# Changes to an antibody Fv against the cold shock protein CspA7

The starting design was an antibody Fv modelled with its heavy chain (HC) across the strands of CspA7 cold shock protein and its light chain (LC) against a neighbouring loop. All structures and shifts in binding here were computed, and none was measured.

Target: MPKGTVKFFNDDKGFGFITPEDGGTDVFVHVSALQHGGSLKEGDKVSYDVGQDRKTGKSKAENVSVL

Starting design: VH: EVQLVESGGGLVQPGGSLKLSCAASGFTFDIYAMNWVRQAPGKGLEWVARIDAKLLFYDTYYADSVKDRFTISRDDSKNTAYLQMNNLKTEDTAVYYCARVKYSAKGVYVYWGQGTLVTVSS VL: QTVVTQEPSLTVSPGGTVTLTCGSSTGAIKEDYWVNWVQQKPGQAPRGLIGSRNKKYSGTPARFSGSLLGGKAALTLSGVQPEDEAEYYCLLVLSSSLVFGGGTKLTVL

The two are predicted to dock like this:
């Protein structure tokens, strides 16, 4: 699974971005991508899948786990 | 204050269709997931469907019991979520609530509307 | 697939203490799970009492508290009042769905 670090996180709205470990474009993440719960904050190490909206080509993190 | 007001309930025959609305106010609607939850007479609460915000691609999720018959949608310009119910069955008779899930550092919270009654009967 | 299990009914005397439990079919409920406790009185819409991490909703009386007990979520009412007679649902907020328990009918006698 891809790994990365949470770069930015808006606590009030529950979203941020992941900087991929292997390089590449930052990936949007929402806290609801956590399976059962938890929280995300800047600096968290995470594993994730990438989901893509076929219409727009935009991507988001899915099945996120804090390591 | 946060308000969710459901409408569109009523009496419908089996096999019929009905569209519910959930009008929202008191919060920034376009960044929240919206859910429908139902309660059959004398029974517990049952989750029905969810639609994510635009930032999450408006992804939709359905309980198995309603999959392929119900469609959740939203119109962010009207601060309204919808539930299109097709091929209705008597077991779909319930009070339908819309619900908003709030994610925050302080916790995850669910806020409820007042409910609208759907009766599916011959 | 996830099933949430609650006691079907419990009875408590006014002023007494009662604990409701909530178990998950997929294993122990952990501290950071998004568990909510919801109260519903007859003829009324549901309302939240306790949110995730056992944080109270605005307006939740102090006699309500949430905790973890042996891998289950727990709702404890201390000093129960007659108006606490209601149905109480445990709710797991998952990434794609909401999973409700069957509800506990609390009778105050």
């Amino acid at each position: 699974m891809p790994k990365g670090t949470v770069k930015f996180f808006n606590d009030d709205k529950g979203f941020g971005f992941i900087t991929p470990e292997d390089g590449g474009t930052d990936v949007f993440v929402h806290v609801s991508a956590l399976q059962h719960g938890g929280s995300l904050k800047e600096g968290d190490k995470v594993s994730y899948d990438v989901g893509q909206d076929r219409k727009t080509g935009k991507s988001k993190a899915e099945n996120v786990s804090v390591l | 204050e946060v308000q969710l007001v459901e409408s569109g309930g009523g009496l419908v025959q089996p096999g019929g269709s009905l569209k519910l609305s959930c009008a929202a106010s008191g919060f920034t609607f376009d960044i929240y997931a919206m859910n429908w939850v139902r309660q059959a007479p004398g029974k517990g609460l049952e989750w029905v469907a969810r639609i994510d915000a635009k930032l999450l691609f408006y992804d939709t999720y359905y309980a198995d019991s309603v999959k392929d018959r119900f469609t959740i949608s939203r119109d962010d310009s009207k601060n309204t979520a919808y539930l299109q119910m097709n091929n209705l069955k008597t077991e779909d008779t319930a009070v339908y609530y819309c619900a908003r899930v709030k994610y925050s550092a302080k916790g995850v919270y669910v806020y409820w509307g007042q409910g609208t009654l759907v009766t599916v009967s011959s | 697939q996830t099933v949430v299990t609650q006691e079907p009914s419990l009875t408590v005397s006014p002023g007494g203490t009662v604990t409701l439990t909530c178990g998950s079919s997929t294993g122990a409920i952990k501290e950071d799970y998004w568990v909510n406790w919801v109260q519903q009185k007859p003829g009324q819409a549901p309302r939240g009492l306790i949110g995730s991490r056992n944080k109270k909703y605005s307006g939740t009386p102090a006699r309500f508290s949430g905790s973890l007990l042996g891998g289950k979520a727990a709702l404890t009412l201390s000093g129960v009042q007659p108006e606490d007679e209601a149905e109480y649902y445990c709710l797991l907020v998952l990434s794609s769905s909401l999973v409700f328990g069957g509800g506990t009918k609390l009778t105050v006698l």

Numbering is sequential along each chain rather than by an antibody scheme. In CDR-H2, HC L55 and L56 lay against target F28 and H30 respectively, HC F57 covered the strands around target D53 and K58, and HC D59 formed a salt bridge with target K60. HC Y103 of CDR-H3 met target H30, V31 and S32, while CDR-L1 followed the target loop from L34 to G38.

## HC A33G and HC A105S

HC A33 in CDR-H1 had no lasting target contact, and HC A105 in CDR-H3 rested on target D11. In the prediction, changing them to glycine and serine seemed binding-neutral, and neither change was kept. HC G33 stayed clear of the target and HC S105 still met D11, suggesting that either small side chain fitted there.

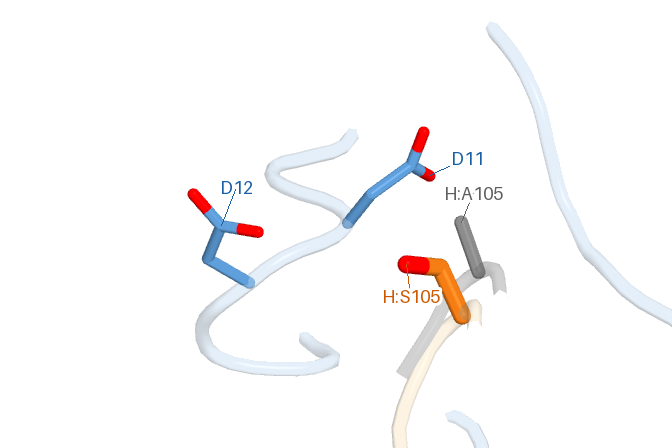
HC A105S beside target D11 and D12, with the old side chain gray, the new one orange and target residues blue. Throughout, dashed lines are the polar contacts of just the one model drawn; the description keeps to bonds found in a majority of the models.

## HC F57N and LC D32S

HC F57 lay across target Q52, D53, K58, S59 and K60, while LC D32 touched target G38 and shared a backbone hydrogen bond with it. With asparagine and serine in their places, the predicted hold loosened, and the starting design stayed. LC S32 kept the backbone bond. HC N57 hydrogen-bonded to target D53 but reached none of the ring's other partners, probably a poor exchange for broad packing.

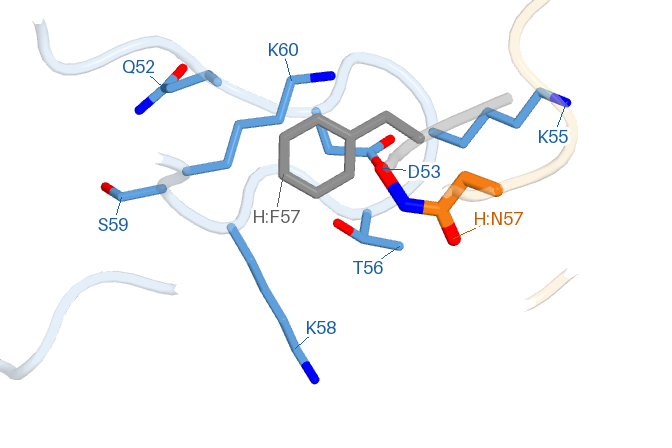
HC F57N among target residues including Q52, D53, K58 and K60.

## LC D32L, LC R53Q and LC L94F

LC D32 bonded to target G38, LC R53 in CDR-L2 grazed target G38 and S39, and LC L94 in CDR-L3 grazed target Q35. The leucine, glutamine and phenylalanine mutant showed poorer predicted binding and was dropped. None of the new residues made steady contact, and LC Y33 shifted from target H36 to G38. The light chain may have lost its alignment with this loop.

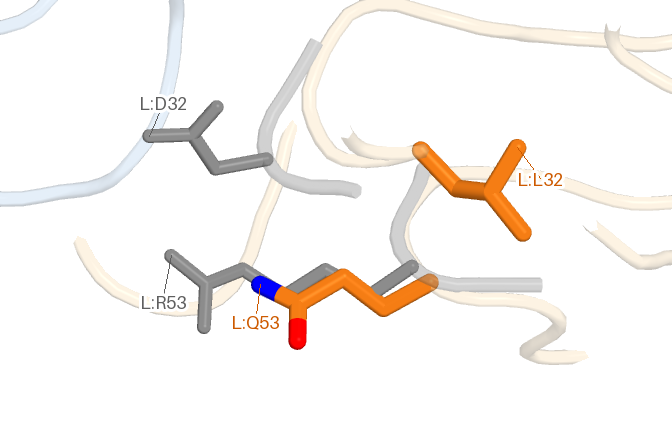
LC D32L and R53Q, with the old binder overlaid on the new pose and no target residue near enough to draw.

## LC D32G and LC W34F

Near the bond between LC D32 and target G38, LC W34 pressed against target V31, S32, L34, G37 and G38 and hydrogen-bonded to the G38 backbone. With glycine and phenylalanine engineered in, the Fv was predicted to be a tighter partner and became the best design so far.

LC G32 kept its backbone bond. LC F34 sat on target V31 and G37 and gained a backbone-to-backbone bond with target H36. The smaller residues may have let the two main chains pair more closely.

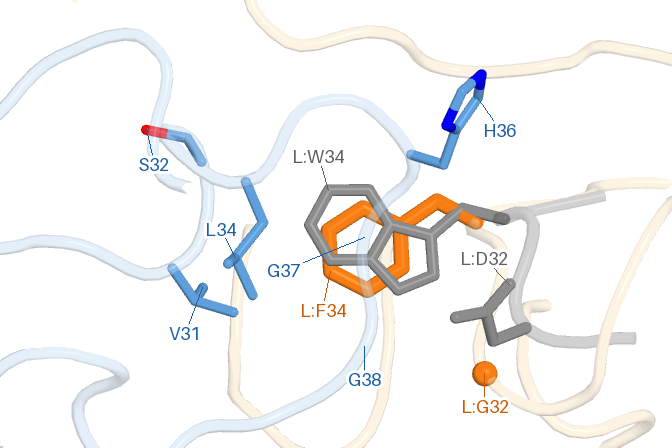
LC W34F and D32G against target V31, S32, L34 and H36 to G38.

## HC L56T, HC F57Y and HC S104I

HC L56 touched target H30 and K60, HC F57 covered its strand patch, and HC S104 brushed target D11, D12, G14 and V31. Threonine, tyrosine and isoleucine here seemed to hurt predicted binding badly and were discarded. No reliable bound arrangement emerged, so the new contacts were unknown. Adding hydroxyl groups at two nonpolar packing positions was a possible cause.

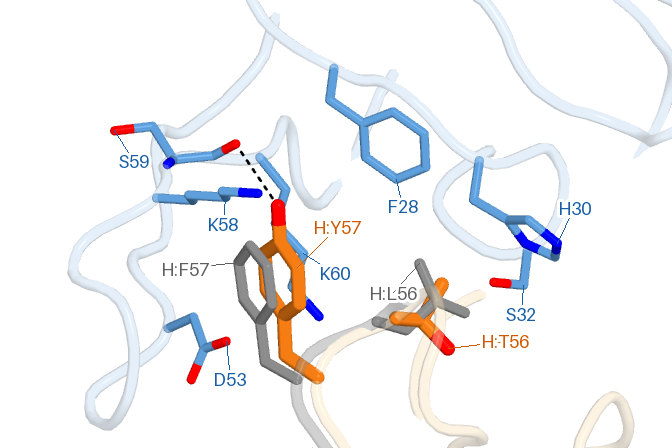
HC F57Y and L56T near target residues including F28, H30, D53 and K60.

## HC D52K and LC S95R

HC D52 in CDR-H2 had no stable target contact, while LC S95 in CDR-L3 lay against target Q35, bonded backbone to backbone. With lysine and arginine substituted, the computed hold loosened sharply, and the mutant was set aside. HC K52 only skimmed target S32. LC R95 kept the backbone bond, packed against target A33, Q35 and N63, and hydrogen-bonded to the latter two. These richer contacts did not explain the loss.

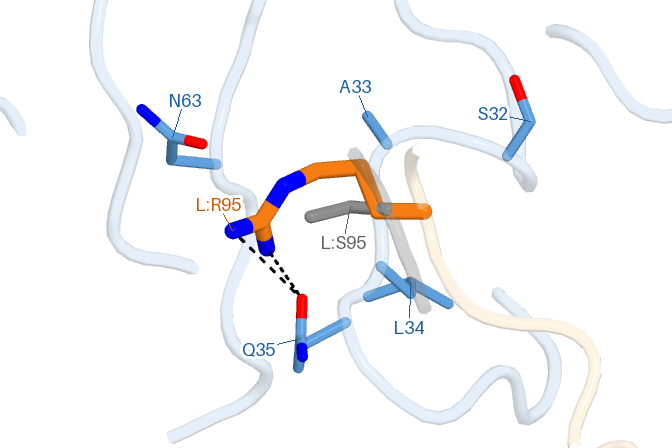
LC S95R beside target S32 to Q35 and N63.

## HC F29D, HC D52K and LC S95R

The same two changes were combined with HC F29D, at a CDR-H1 position that did not steadily touch the target. This mutant showed better predicted binding, and all three changes entered the best design so far.

HC K52 and LC R95 made the same contacts as in the previous mutant, and HC D29 stayed off the target, but HC I31 now reached target H30. Only HC F29D separated the two mutants, so it accounted for the reversal in this background, perhaps by reshaping CDR-H1 or offsetting the added positive charge.

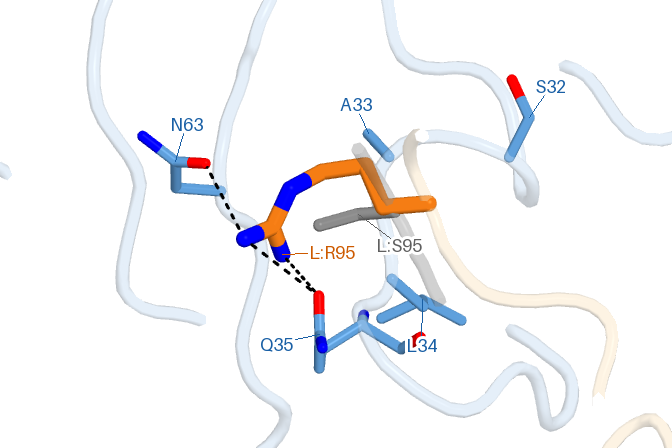
LC S95R in the triple mutant, with target S32 to Q35 and N63.

## HC I31H, HC F57D and LC R95H

HC I31 touched target H30, HC F57 spanned the strands, and LC R95 engaged target A33, Q35 and N63. Histidine, aspartate and histidine in their places appeared to damage modelled binding severely and were not kept. The Fv could not be placed with confidence. Lost packing and a carboxylate near target D53 may both have contributed.

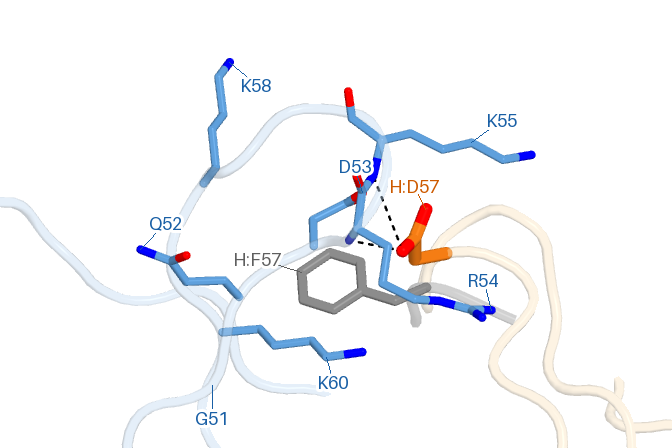
HC F57D with target G51 to K55, K58 and K60.

## HC I31T, HC F57N and LC R95Y

The same three residues, with the same target partners, became threonine, asparagine and tyrosine. The predicted hold again loosened greatly, and the mutant was rejected. No dependable complex emerged even without a new acid, which suggested that repulsion alone did not explain losses at these positions.

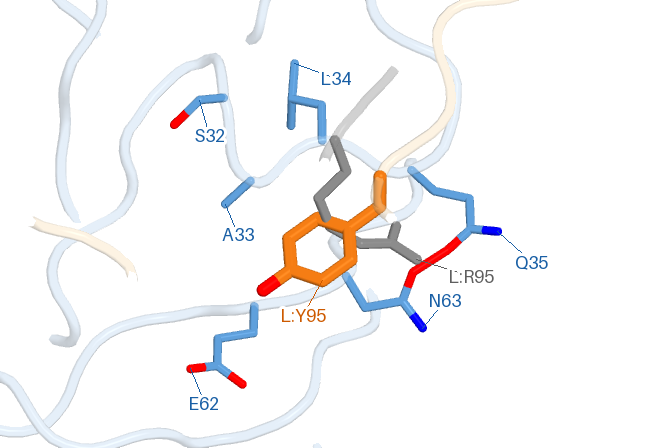
LC R95Y near target S32 to Q35, E62 and N63.

## HC L55I and LC S96K

HC L55 leaned on target F28, and LC S96 in CDR-L3 had no persistent contact. Given isoleucine and lysine, the Fv was expected to be a tighter partner, and it became the best design so far.

HC I55 stayed on target F28, which HC L56 now reached too. LC K96 made no steady contact, and LC R95 kept only its backbone link to target Q35. Closer nonpolar packing around the target's aromatic ring was a plausible reason, although the two changes were never separated.

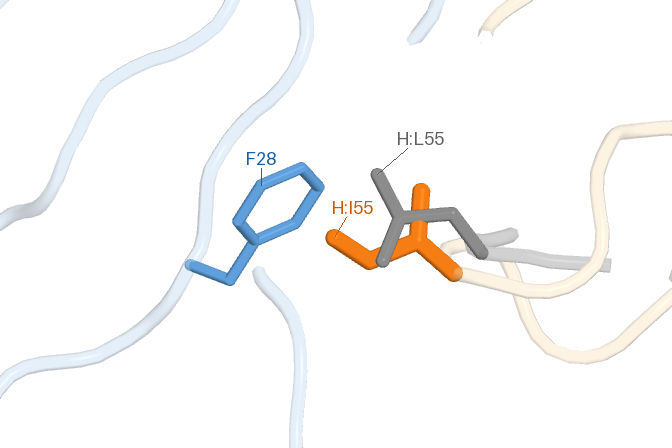
HC L55I against target F28.

## HC A105K, LC Y33S and LC F34Y

HC A105 touched target D11 and bonded to its backbone. LC Y33 lay on target H36, while LC F34 met target V31, G37 and G38 and bonded to the H36 backbone. The lysine, serine and tyrosine mutant showed much poorer predicted binding and was dropped.

HC K105 preserved the old contacts, but LC S33 hardly reached target H36. LC Y34 lost target V31 and the H36 bond, bonding to the G38 backbone instead. A salt bridge from HC D30 to target K13 also disappeared. The weakened grip around target H36 probably contributed.

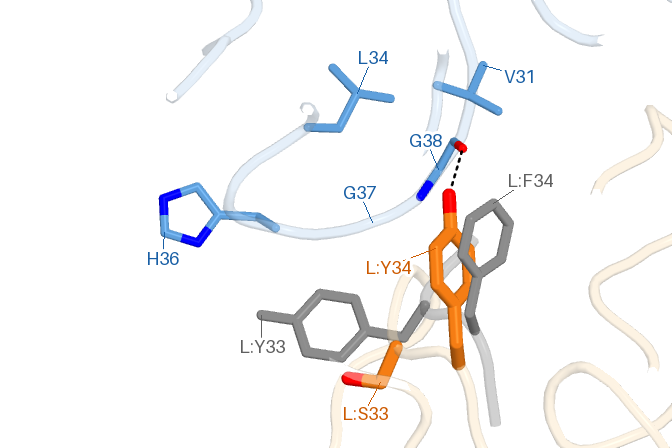
LC F34Y and Y33S with target V31, L34 and H36 to G38.

## HC I31Q, HC F57R and LC R95S

HC I31 now rested on target F15 and H30, HC F57 on its usual patch, and LC R95 on target A33 and N63. Glutamine, arginine and serine seemed very harmful to computed binding and were discarded. The model gave no trustworthy placement. Arginine may have been unwelcome between target K58 and K60, and glutamine a poor match for target F15.

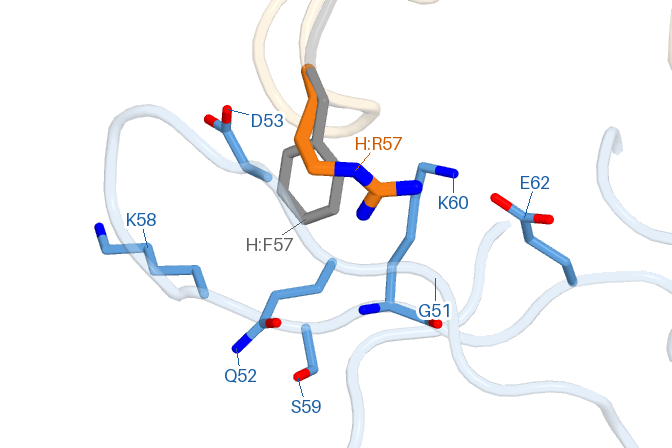
HC F57R overlaid on the earlier design's pose, near target residues including D53, K58, K60 and E62.

## HC L56I and LC T26R

HC L56 fitted against target F28, H30 and K60, and LC T26 in CDR-L1 just reached target H36. With isoleucine and arginine, the predicted hold became far looser, so neither was kept. The bound position was uncertain. Isoleucine branches closer to the backbone than leucine and may have fitted badly, but the arginine could also have been responsible.

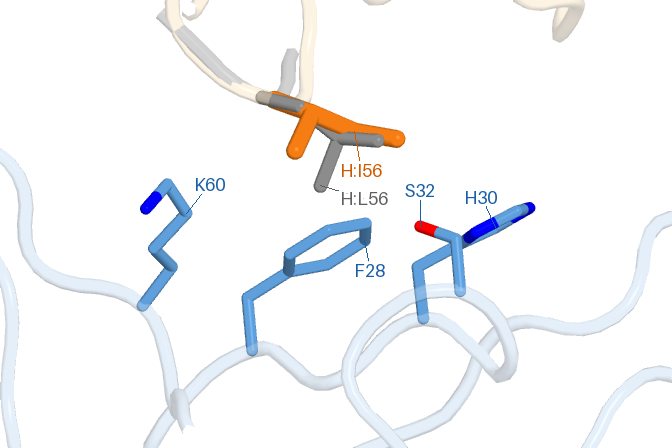
HC L56I among target F28, H30, S32 and K60.

## HC A105S and LC G32D

HC A105 and LC G32 made backbone bonds with target D11 and G38 respectively. The mutant with serine and the restored aspartate showed roughly unchanged predicted binding, and the best design so far stood. HC S105 touched target D11 without the bond, while LC D32 kept its bond and added packing. This tolerance hinted that LC W34F had mattered more than LC D32G in their joint gain.

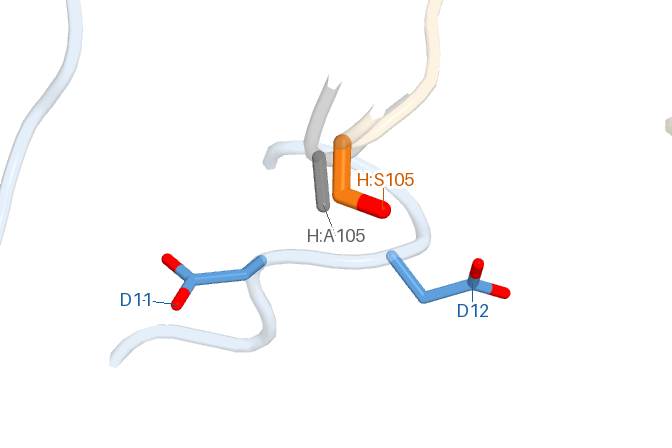
HC A105S next to target D11 and D12.

## HC L56I and HC Y103H

HC L56 contacted target F28, H30 and K60, and HC Y103 covered target H30, V31 and S32. With isoleucine and histidine built in, the Fv was predicted to be a much looser partner and was rejected. HC H103 kept the same neighbours, but HC I56 lost target F28, and contacts gained elsewhere did not compensate. This second setback involving HC L56I pointed to a preference for leucine's shape, though the change was never tried alone.

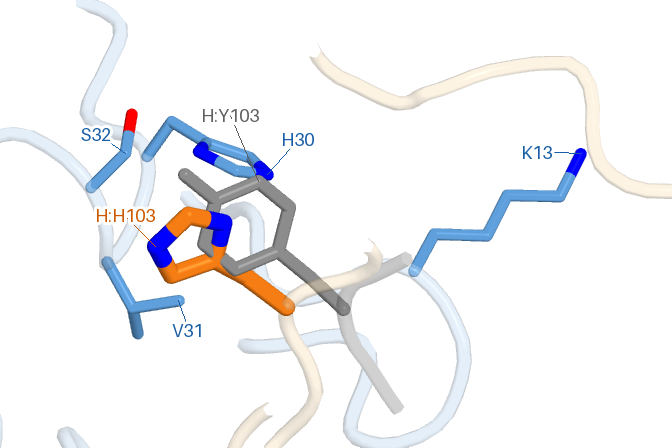
HC Y103H with target K13, H30, V31 and S32.

## HC D59E and LC R95Y

HC D59 paired with target K60 while lying near the like-charged E62. LC R95 touched target A33 and N63 and bonded to the Q35 backbone. Glutamate and tyrosine seemed to weaken predicted binding greatly and were not adopted.

HC E59 kept both the salt bridge and the acidic neighbour. LC Y95 lay on target A33 and E62 without the Q35 bond, and LC F34 lost its bond to target H36. The bulky ring may have pushed the light chain off the loop.

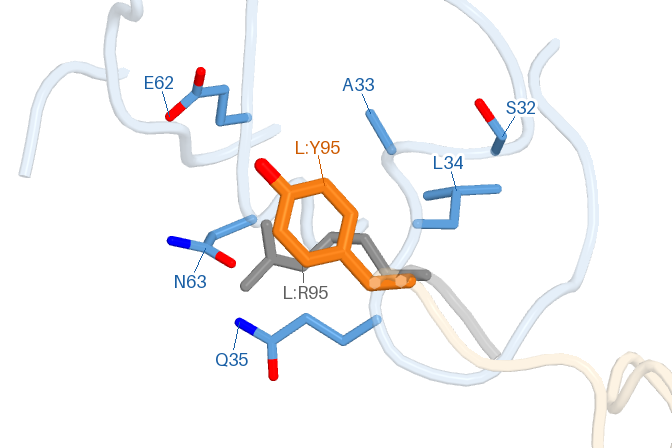
LC R95Y beside target S32 to Q35, E62 and N63.

## HC I31F, HC F57D and LC V93E

HC I31 met target F15 and H30, HC F57 covered the strands, and LC V93 in CDR-L3 lightly touched target Q35 and H36. The phenylalanine, aspartate and glutamate mutant showed far poorer predicted binding and was dropped. It had no credible bound position. Losing the HC F57 ring was again a likely contributor.

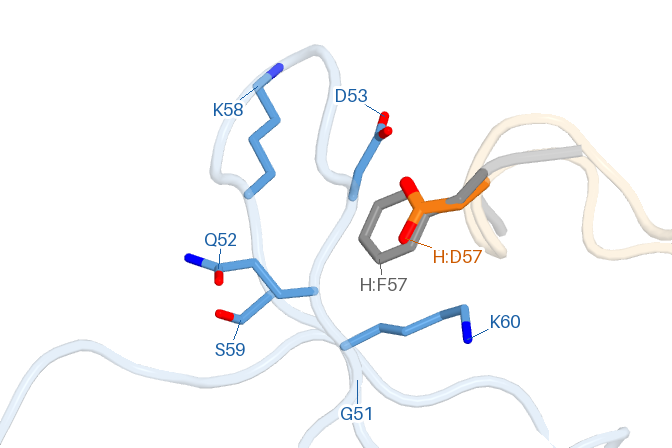
HC F57D overlaid on the earlier design's pose, with target G51 to D53 and K58 to K60.

## The final design and what the predictions favored

The best design overall carried HC F29D, D52K and L55I with LC D32G, W34F, S95R and S96K. It had a confidently modelled interface and was predicted to bind far better than the start.

Final design: VH: EVQLVESGGGLVQPGGSLKLSCAASGFTDDIYAMNWVRQAPGKGLEWVARIKAKILFYDTYYADSVKDRFTISRDDSKNTAYLQMNNLKTEDTAVYYCARVKYSAKGVYVYWGQGTLVTVSS VL: QTVVTQEPSLTVSPGGTVTLTCGSSTGAIKEGYFVNWVQQKPGQAPRGLIGSRNKKYSGTPARFSGSLLGGKAALTLSGVQPEDEAEYYCLLVLRKSLVFGGGTKLTVL

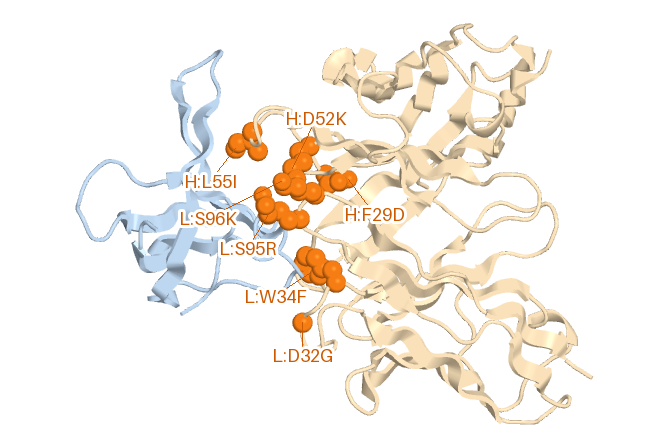
The final complex, with the target pale blue, the binder pale orange and side chains that differ from the start as orange spheres.

On the target's strands, the predictions favored well-fitted nonpolar side chains: HC I31, I55 and L56 around target F15, F28 and H30, and HC F57 across the patch around target D53 and K60. HC Y103 covered target H30 to S32, and the acids HC D30 and D59 paired with target K13 and K60. Alanine or serine served at HC 105.

Along the target loop, they favored backbone bonds from LC 32, 34 and 95 to target G38, H36 and Q35. These went with glycine or aspartate at LC 32, the aromatic LC Y33 and F34, and the long LC R95. That arginine, introduced with HC D52K, was part of a gain only once HC F29D was present.

The predictions disfavored every mutant that put a more polar or charged residue at HC 57, a beta-branched one at HC 56, or a replacement for LC R95, as well as those that lost a backbone bond to the loop without keeping the pairing intact. Each came with other changes, so the warnings were firmest for those combinations.